Engineer: Which two sequences are we working with?

Analyst: The target is a Gcp-like domain-containing protein from Candidatus Levybacteria, possibly just one domain of it. The binder is a nanobody, numbered here sequentially along the chain.

Target sequence: MVRLTIDTTDSAQVMVGLCIDEKEDKIVQDVERGNSQKVLLLIDTLLKQNRLHPTEIDEVEVNSGPGSFTGIKVGVSLANALGFALNVPVNGGISAKPKYE

Starting nanobody: EVQLVESGGGLVQPGGSLRLSCTTSTSISDSQLFGWYRQAPGKQRELVASIFLPENIYYADSMKGRFTISRDNARNTVFLEMNNLTTEDTAVYYCNALLLPPGGGAELYWGQGTQVTVSS

A model of the two together, with the target as the first chain:
């Protein structure tokens, strides 16, 4: 079981994580606001560090908020697009819904 | 608005080959995700292949060894090379793109589709 986690609700940093069975790995990075390409690159970095291909992801979880409006938009939209493209659940369902406040 | 245009579909005999192209109206980069999907009559749309970053490629099990996805960023084009086609590959093939604009969220765009018909 491989779960990808994304948290972009903080305006000053991004967290991406992998939970592989019971083991966790994560990256927390200070970011320029609204940089969704950076989030995807962090996800790729985390997968490579764990010698995993994106198709081995079984589920995606994303922090839907509350928090930074721009940050939530970036994280939720990316998570939903990945869930759709990889055909895996997001937050246990078809997609995550943003919670702006 | 970003547009995706598929081409290269058509009628082909079983065992034949086709190469589909998907050209985008905007510049593409390795950090963007692209996919090919298909929808046969009476079936749900299914993922065929996807590519993001230079080395991250996925194929659905039934397409492994027969289909190849690739991209040419200089021409804003993503390809699907299909070999050893059977009648079960008959479908409308769609490309999509996940674009990551600065300052915005991820945006997923779909093409209009191109028909592939495999028939003797």
């Amino acid at each position: 079981m491989v779960r990808l986690t994304i948290d972009t609700t903080d305006s000053a940093q991004v967290m991406v994580g992998l939970c592989i069975d019971e083991k966790e790995d994560k990256i927390v990075q200070d970011v320029e606001r609204g940089n969704s390409q950076k989030v995807l690159l962090l996800i790729d970095t985390l997968l490579k560090q764990n010698r995993l291909h994106p198709t081995e992801i079984d589920e995606v979880e994303v922090n839907s908020g509350p928090g930074s409006f721009t940050g939530i938009k970036v994280g939720v939209s990316l998570a939903n697009a990945l869930g759709f493209a990889l055909n895996v659940p997001v937050n246990g369902g078809i997609s995550a819904k943003p919670k702006y406040e | 608005e970003v547009q995706l245009v598929e081409s290269g579909g058509g009628l082909v005999q079983p065992g034949g080959s086709l190469r589909l192209s998907c050209t985008t109206s905007t510049s593409i980069s390795d950090s963007q995700l692209f996919g090919w999907y298909r929808q046969a009559p009476g079936k749900q749309r299914e993922l065929v292949a996807s590519i993001f970053l230079p080395e991250n490629i996925y194929y659905a099990d039934s397409m492994k060894g027969r289909f190849t996805i690739s991209r040419d960023n200089a021409r804003n084009t993503v390809f699907l090379e299909m070999n050893n086609l059977t009648t079960e590959d008959t479908a409308v093939y769609y490309c999509n793109a996940l674009l990551l604009p600065p300052g915005g969220g991820a945006e997923l765009y779909w093409g209009q589709g191109t028909q592939v018909t495999v028939s003797s």

Engineer: Where does the nanobody sit on the target?

Analyst: Mostly on helices. One stretch runs from target Ser36 to Lys48, another from Thr70 to Leu86, with His53 and Pro54 nearby. The surface mixes greasy residues (Leu40, Leu78, Ala81) with charged ones (Asp44, Glu56, Lys73). Binder CDR3 lies along both helical stretches, while CDR2 covers Asp44, Pro54 and Thr55. The structures and the binding outcomes are all computed estimates; nothing here has been measured.

Engineer: The starting design is the current lead, then. In CDR3, binder Leu98 packs against target Leu78 and Ala81. Does L98D reduce predicted binding to the target?

Analyst: Yes, the prediction is that it reduces it, plainly. Asp98 has no reliable modelled position, so there are no new contacts to read. A likely reason is that a charged side chain suits this greasy patch poorly. The lead stays as it was.

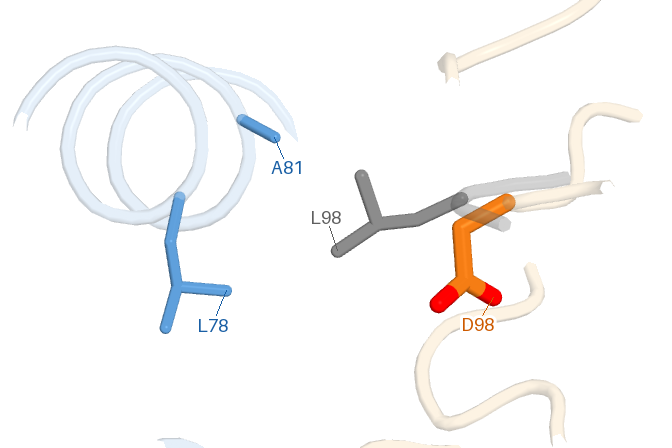
L98D near target Leu78 and Ala81, laid onto the earlier design's pose, with the old side chain gray, the new one orange and the target blue. In every panel, a dashed line is a polar contact in that particular model; the discussion ignores those that don't recur across predictions.

Engineer: Binder Pro102, also in CDR3, has no steady contact with the target. Is predicted binding better after P102Y, or not?

Analyst: Not better; it is predicted to be unchanged. Tyr102 isn't placed with confidence either, so the model shows no dependable contact gained from the larger aromatic ring. The lead is kept.

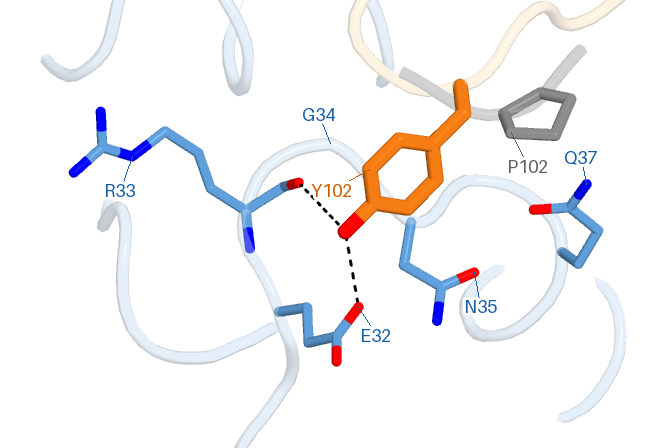
P102Y, with target Glu32, Arg33, Gly34, Asn35 and Gln37.

Engineer: Binder Gly105 in CDR3 only grazes target Lys73, Val74 and Ser77. Would the G105R mutant hurt the binder's predicted grip?

Analyst: No, binding is expected to hold steady. Arg105 rests against target Ser77, and binder Pro102 now meets Gln37. In exchange, binder Leu100 loses Ser36, and so does the backbone hydrogen bond from binder Gly104. Those gains and losses may roughly cancel. The lead doesn't change.

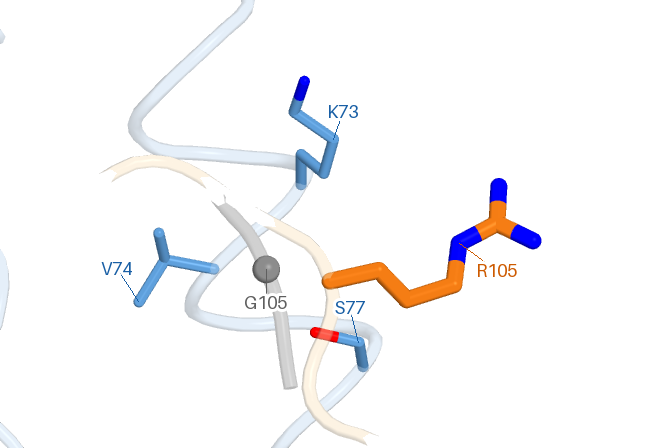
G105R beside target Lys73, Val74 and Ser77.

Engineer: Binder Ser31, in CDR1, lightly touches target Gln37 and Leu40. Tell me whether the S31E mutant gains or loses predicted affinity.

Analyst: Neither; affinity is predicted to be unchanged, although the pose shifts. The backbone of Glu31 hydrogen-bonds to target Gln37. Binder Leu33 picks up Leu40, Leu47 picks up Pro54, and Phe52 trades Pro54 for Leu41. Binder Leu53 loses Asp44 and Tyr58 loses Thr55. With contacts moving both ways, no single one explains the result. The lead remains.

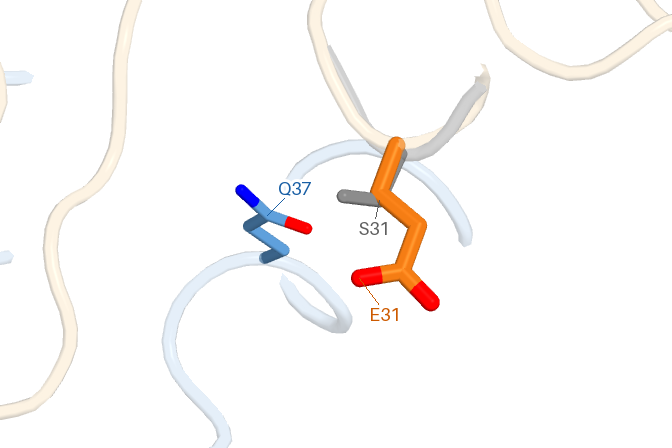
S31E near target Gln37, with the old binder laid onto the new pose.

Engineer: Binder Leu108, near the end of CDR3, packs on target Phe84. Does L108A reduce predicted binding?

Analyst: No, it is predicted to increase it, by a large margin. Ala108 touches Ala81, Phe84 and Ala85 on the target. Elsewhere, binder Ser31 gains a hydrogen bond to Gln37 and Leu33 reaches Pro54 and Leu86, while Tyr58 loses Thr55 and Leu100 loses its backbone hydrogen bond to Gln37. The smaller side chain probably allows a closer fit here. L108A is carried forward as the current lead.

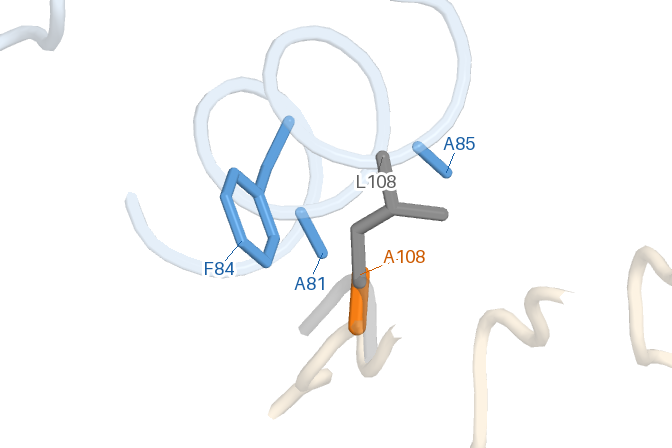
L108A against target Ala81, Phe84 and Ala85, with the old binder laid onto the new pose.

Engineer: In that lead, binder Leu100 in CDR3 packs on target Gln37 and Leu40. Is predicted binding better after L100I, or not?

Analyst: Not. It's predicted to be far worse. Ile100 has no trustworthy position in the model, so the contacts can't explain the drop. Since isoleucine is as greasy as leucine, side-chain shape is the likelier issue. The edit is dropped.

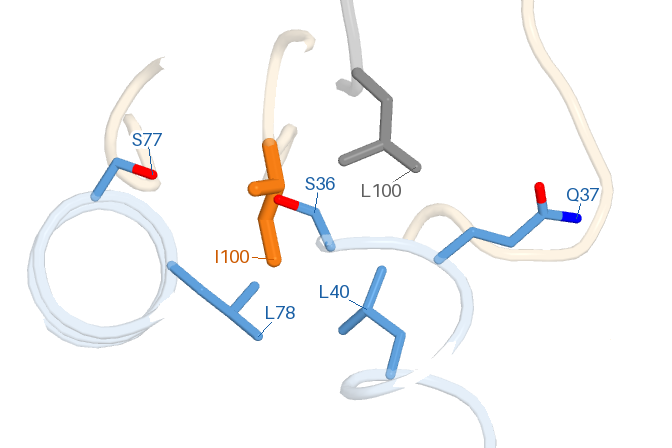
L100I near target Ser36, Gln37, Leu40, Ser77 and Leu78, laid onto the earlier design's pose.

Engineer: Back to binder Ala108, which touches target Ala81, Phe84 and Ala85. Would the A108V mutant hurt the predicted grip?

Analyst: Yes, it is expected to weaken binding greatly. Val108 isn't confidently placed. Taken with the gain from L108A, this suggests that room is short at the position and extra bulk is costly. Alanine stays.

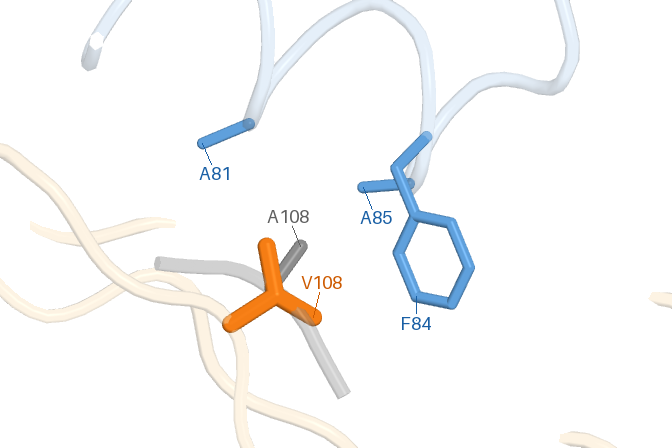
A108V beside target Ala81, Phe84 and Ala85.

Engineer: Binder Leu98 now packs on target Leu78, Ala81 and Leu82. Tell me whether the L98Y mutant gains or loses predicted affinity.

Analyst: It loses affinity, and the predicted loss is large. No reliable placement emerges for Tyr98. Tyrosine is bigger than leucine and carries a polar hydroxyl, either of which could fit badly among these small greasy residues. Leu98 is retained.

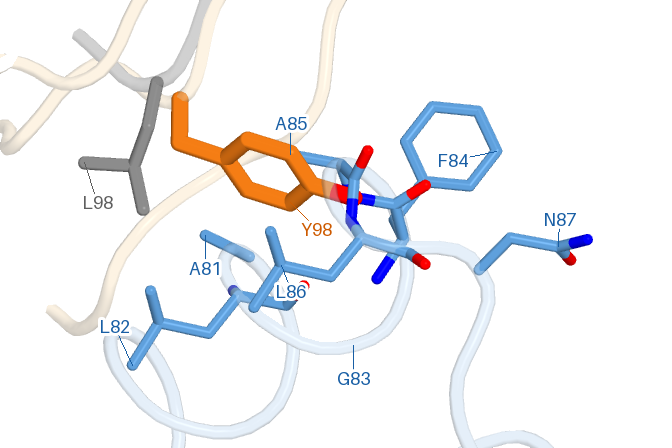
L98Y near target residues Ala81 through Asn87, laid onto the earlier design's pose.

Engineer: Binder Gly105 is still glycine in this lead, brushing target Ser36 and Ser77. Does G105F reduce predicted binding?

Analyst: No, it is predicted to increase it, plainly. Phe105 packs on target Lys73, Val74 and Ser77, though binder Ala106 gives up its backbone hydrogen bond to Ser77. The large aromatic side chain probably covers surface that glycine leaves open. G105F joins L108A in the current lead.

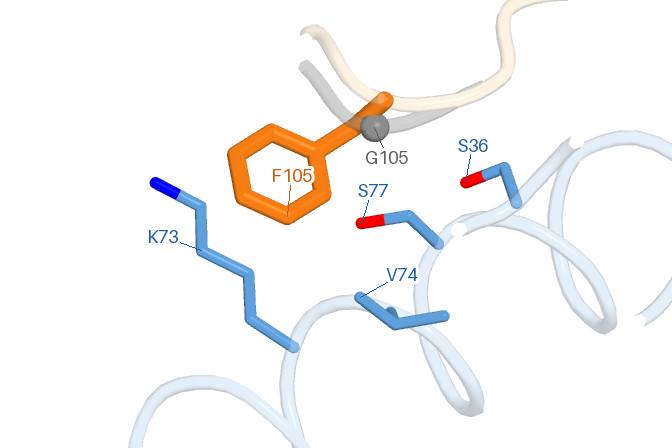
G105F against target Ser36, Lys73, Val74 and Ser77.

Engineer: Binder Asp30, in CDR1, has no steady contact with the target. Is predicted binding better after D30S, or not?

Analyst: Not better; the prediction is no change. Ser30 makes no steady contact either. The neighboring binder Ser31 loses its hydrogen bond to target Gln37, apparently at little cost. The lead stands.

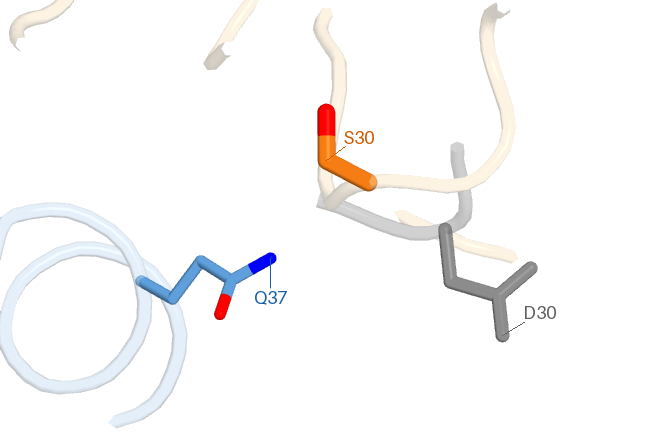
D30S near target Gln37, with the old binder laid onto the new pose.

Engineer: Binder Tyr58, in CDR2, packs on target His53 and Glu56. Would the Y58K mutant hurt the predicted grip?

Analyst: No, it is expected to improve it, plainly. Lys58 keeps His53 but not Glu56. Binder Asn56 gains a hydrogen bond to target Asp44, and binder Leu33 loses Leu86. A positive charge may suit an area holding the acidic Asp44 and Glu56, though the model shows no direct contact between Lys58 and either. Y58K is carried forward.

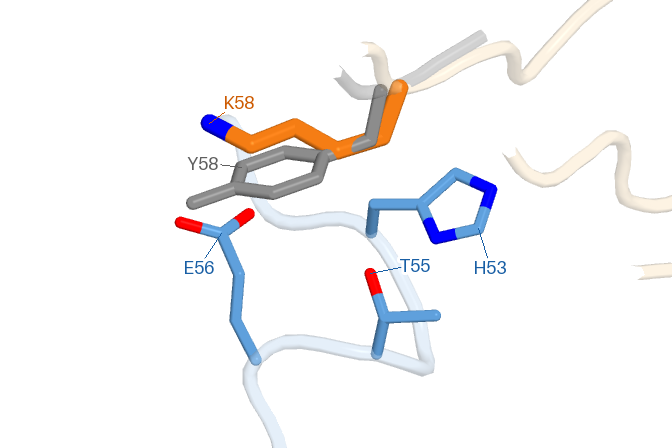
Y58K near target His53, Thr55 and Glu56.

Engineer: Binder Phe52, in CDR2, packs on target Leu40, Asp44 and Pro54. Tell me whether the F52A mutant gains or loses predicted affinity.

Analyst: It loses affinity, a plain drop by prediction. Ala52 keeps only Pro54. The small side chain likely gives up too much of the surface that phenylalanine covers. Phe52 stays in the lead.

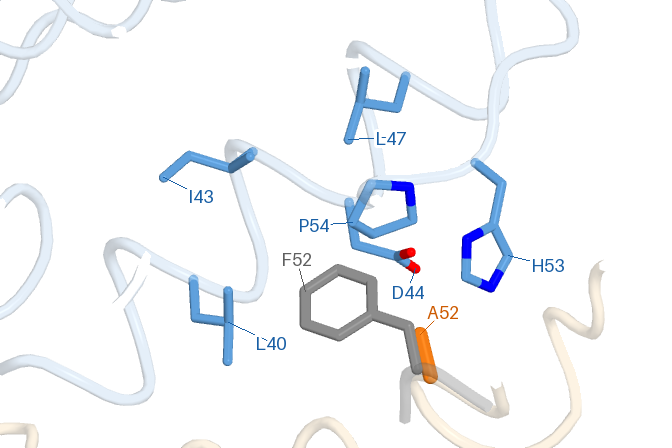
F52A near target Leu40, Ile43, Asp44, Leu47, His53 and Pro54.

Engineer: At binder Leu98 again, on target Leu78, Ala81 and Leu82: does L98S reduce predicted binding?

Analyst: Yes, it is predicted to reduce it greatly. Ser98 makes only slight contact with Ala81, Leu82 and Ala85. Binder Leu33 gains Leu86 and Ala106 gains a backbone hydrogen bond to Ser77, but Asn56 loses Lys48, Leu100 loses Gln37 and Ala108 loses Ala85. A small polar side chain probably can't replace leucine's greasy contact. The lead is unaltered.

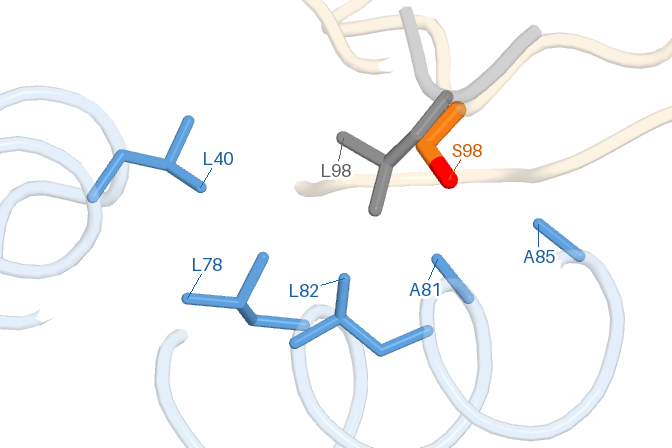
L98S near target Leu40, Leu78, Ala81, Leu82 and Ala85.

Engineer: Binder Ser50, at the start of CDR2, makes a hydrogen bond to target His53 through its backbone. Is predicted binding better after S50H, or not?

Analyst: Not. It's predicted to be far worse. His50 packs on target His53 and Thr55, but the backbone hydrogen bond is gone, and so are two contacts nearby: binder Leu33 with Pro54 and Asn56 with His53. The bulkier ring probably disturbs a tight spot. Ser50 is kept.

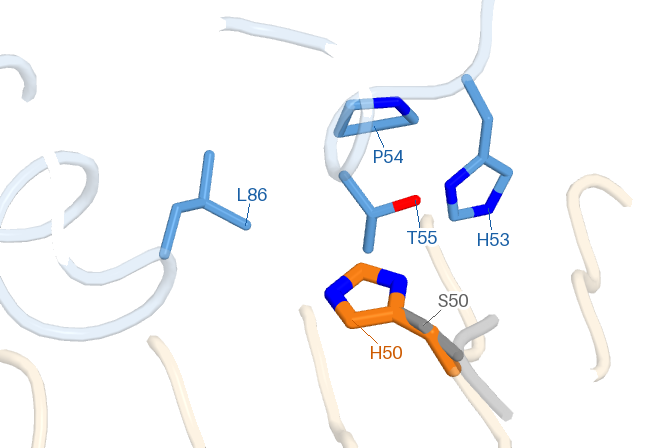
S50H near target His53, Pro54, Thr55 and Leu86.

Engineer: Binder Leu33, in CDR1, packs on target Pro54. Would the L33P mutant hurt the predicted grip?

Analyst: Yes, it is expected to weaken binding greatly. Pro33 touches Leu40 instead of Pro54. Binder Trp110 gains Ala85, while Asn56 loses His53 and Leu100 loses Ser36. Proline is smaller and more rigid than leucine, which may unsettle the loop. The edit goes no further.

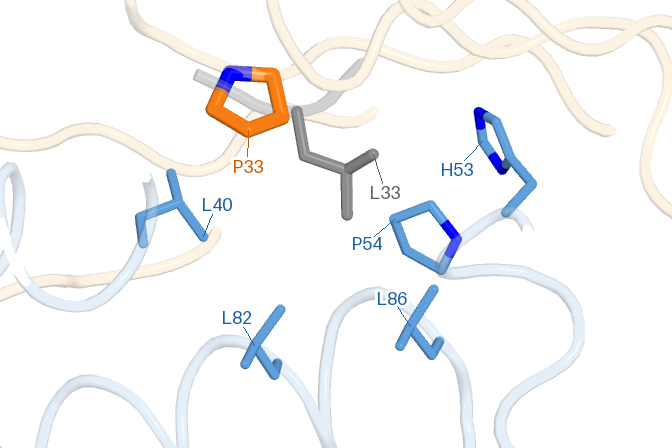
L33P near target Leu40, His53, Pro54, Leu82 and Leu86.

Engineer: Its neighbor, binder Gln32, has no steady contact with the target. Tell me whether the Q32S mutant gains or loses predicted affinity.

Analyst: Neither; affinity is predicted to be unchanged. Ser32 makes no steady contact. Binder Phe52 adds Ile43, Leu47 and His53 on the target, yet no predicted benefit follows, and the contacts don't say why. The lead holds.

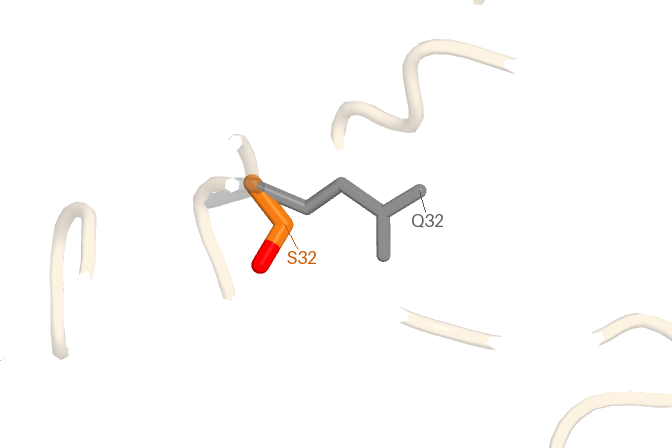
Q32S, where no target residue is close enough to be drawn.

Engineer: Binder Ser50 once more, with its backbone hydrogen bond to target His53. Does S50Q reduce predicted binding?

Analyst: Yes, it plainly reduces it, by prediction. Gln50 still hydrogen-bonds to His53 and packs on both His53 and Thr55, while binder Asn56 loses Lys48. As with S50H, more contact at this position doesn't help, perhaps because a larger side chain crowds it. Serine remains.

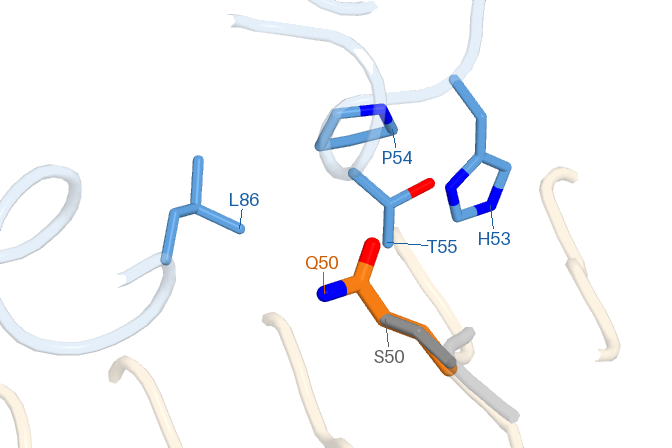
S50Q near target His53, Pro54, Thr55 and Leu86.

Engineer: Binder Phe105 packs on target Lys73 and Val74. Is predicted binding better after F105I, or not?

Analyst: Not. It's predicted to be plainly worse. Ile105 touches Lys73 and Ser77 but not Val74, and the side chain of binder Trp110 loses its hydrogen bond to the backbone of target Phe84. Isoleucine is smaller and not aromatic, so it may cover this patch less well. Phe105 stays.

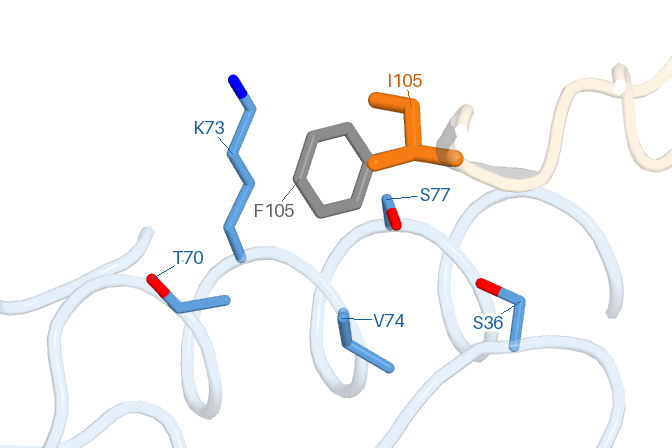
F105I near target Ser36, Thr70, Lys73, Val74 and Ser77.

Engineer: Same position, same old contacts. Would the F105L mutant hurt the predicted grip?

Analyst: No, binding is expected to hold steady. Leu105 packs on Lys73, Val74 and Ser77, and binder Phe52 adds His53. Leucine seems to cover the patch about as well, so an aromatic ring isn't strictly required. With no predicted gain, Phe105 remains in the lead.

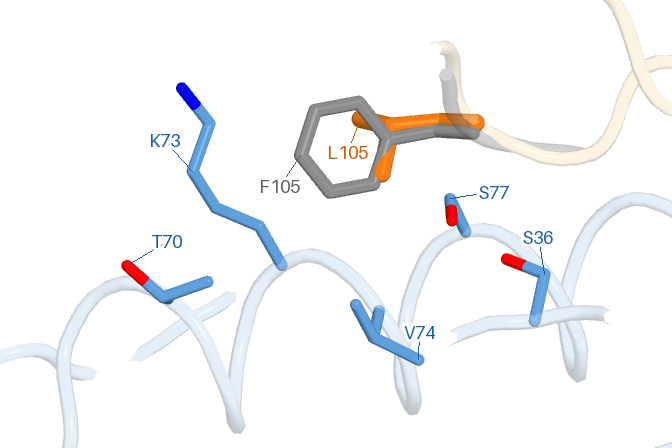
F105L near target Ser36, Thr70, Lys73, Val74 and Ser77.

Engineer: Which design comes out best overall?

Analyst: The one carrying Y58K + G105F + L108A, which is predicted to bind far better than the starting design, with a confidently modelled interface.

Best design: EVQLVESGGGLVQPGGSLRLSCTTSTSISDSQLFGWYRQAPGKQRELVASIFLPENIKYADSMKGRFTISRDNARNTVFLEMNNLTTEDTAVYYCNALLLPPGGFAEAYWGQGTQVTVSS

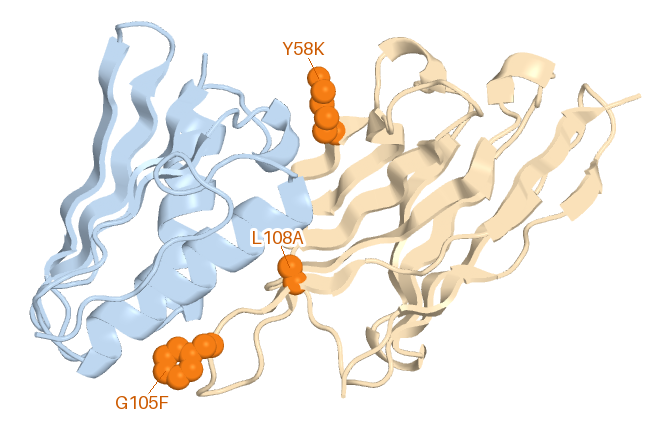
The whole complex, target pale blue and binder pale orange, with the side chains that differ from the start as orange spheres.

Engineer: So what does this target want from a binder?

Analyst: The predictions favor a greasy CDR3 core. Position 98 wants leucine against target Leu78, Ala81 and Leu82; aspartate, tyrosine and serine all lose out. Position 100 also favors leucine, and even isoleucine is costly. Position 108, against Ala81, Phe84 and Ala85, wants something small: alanine is favored over both leucine and valine.

Position 105 favors a large greasy side chain over Lys73 and Val74. Phenylalanine and leucine come out level, isoleucine falls behind, and arginine shows no advantage over glycine, though that comparison was made in the starting design.

Around CDR2, phenylalanine at 52 is favored over alanine for covering Leu40, Asp44 and Pro54. Position 50 should stay small, since histidine and glutamine both cost predicted binding despite touching more of the target. Lysine is favored over tyrosine at 58, possibly because of the acidic residues nearby. In CDR1, avoid proline at 33.

Positions 30, 31, 32 and 102 each tolerate the one change tried, so they look like poor places to seek large gains. Binder Asn56 and Trp110 also make hydrogen bonds in the best model, but neither has been varied, so their importance is still open.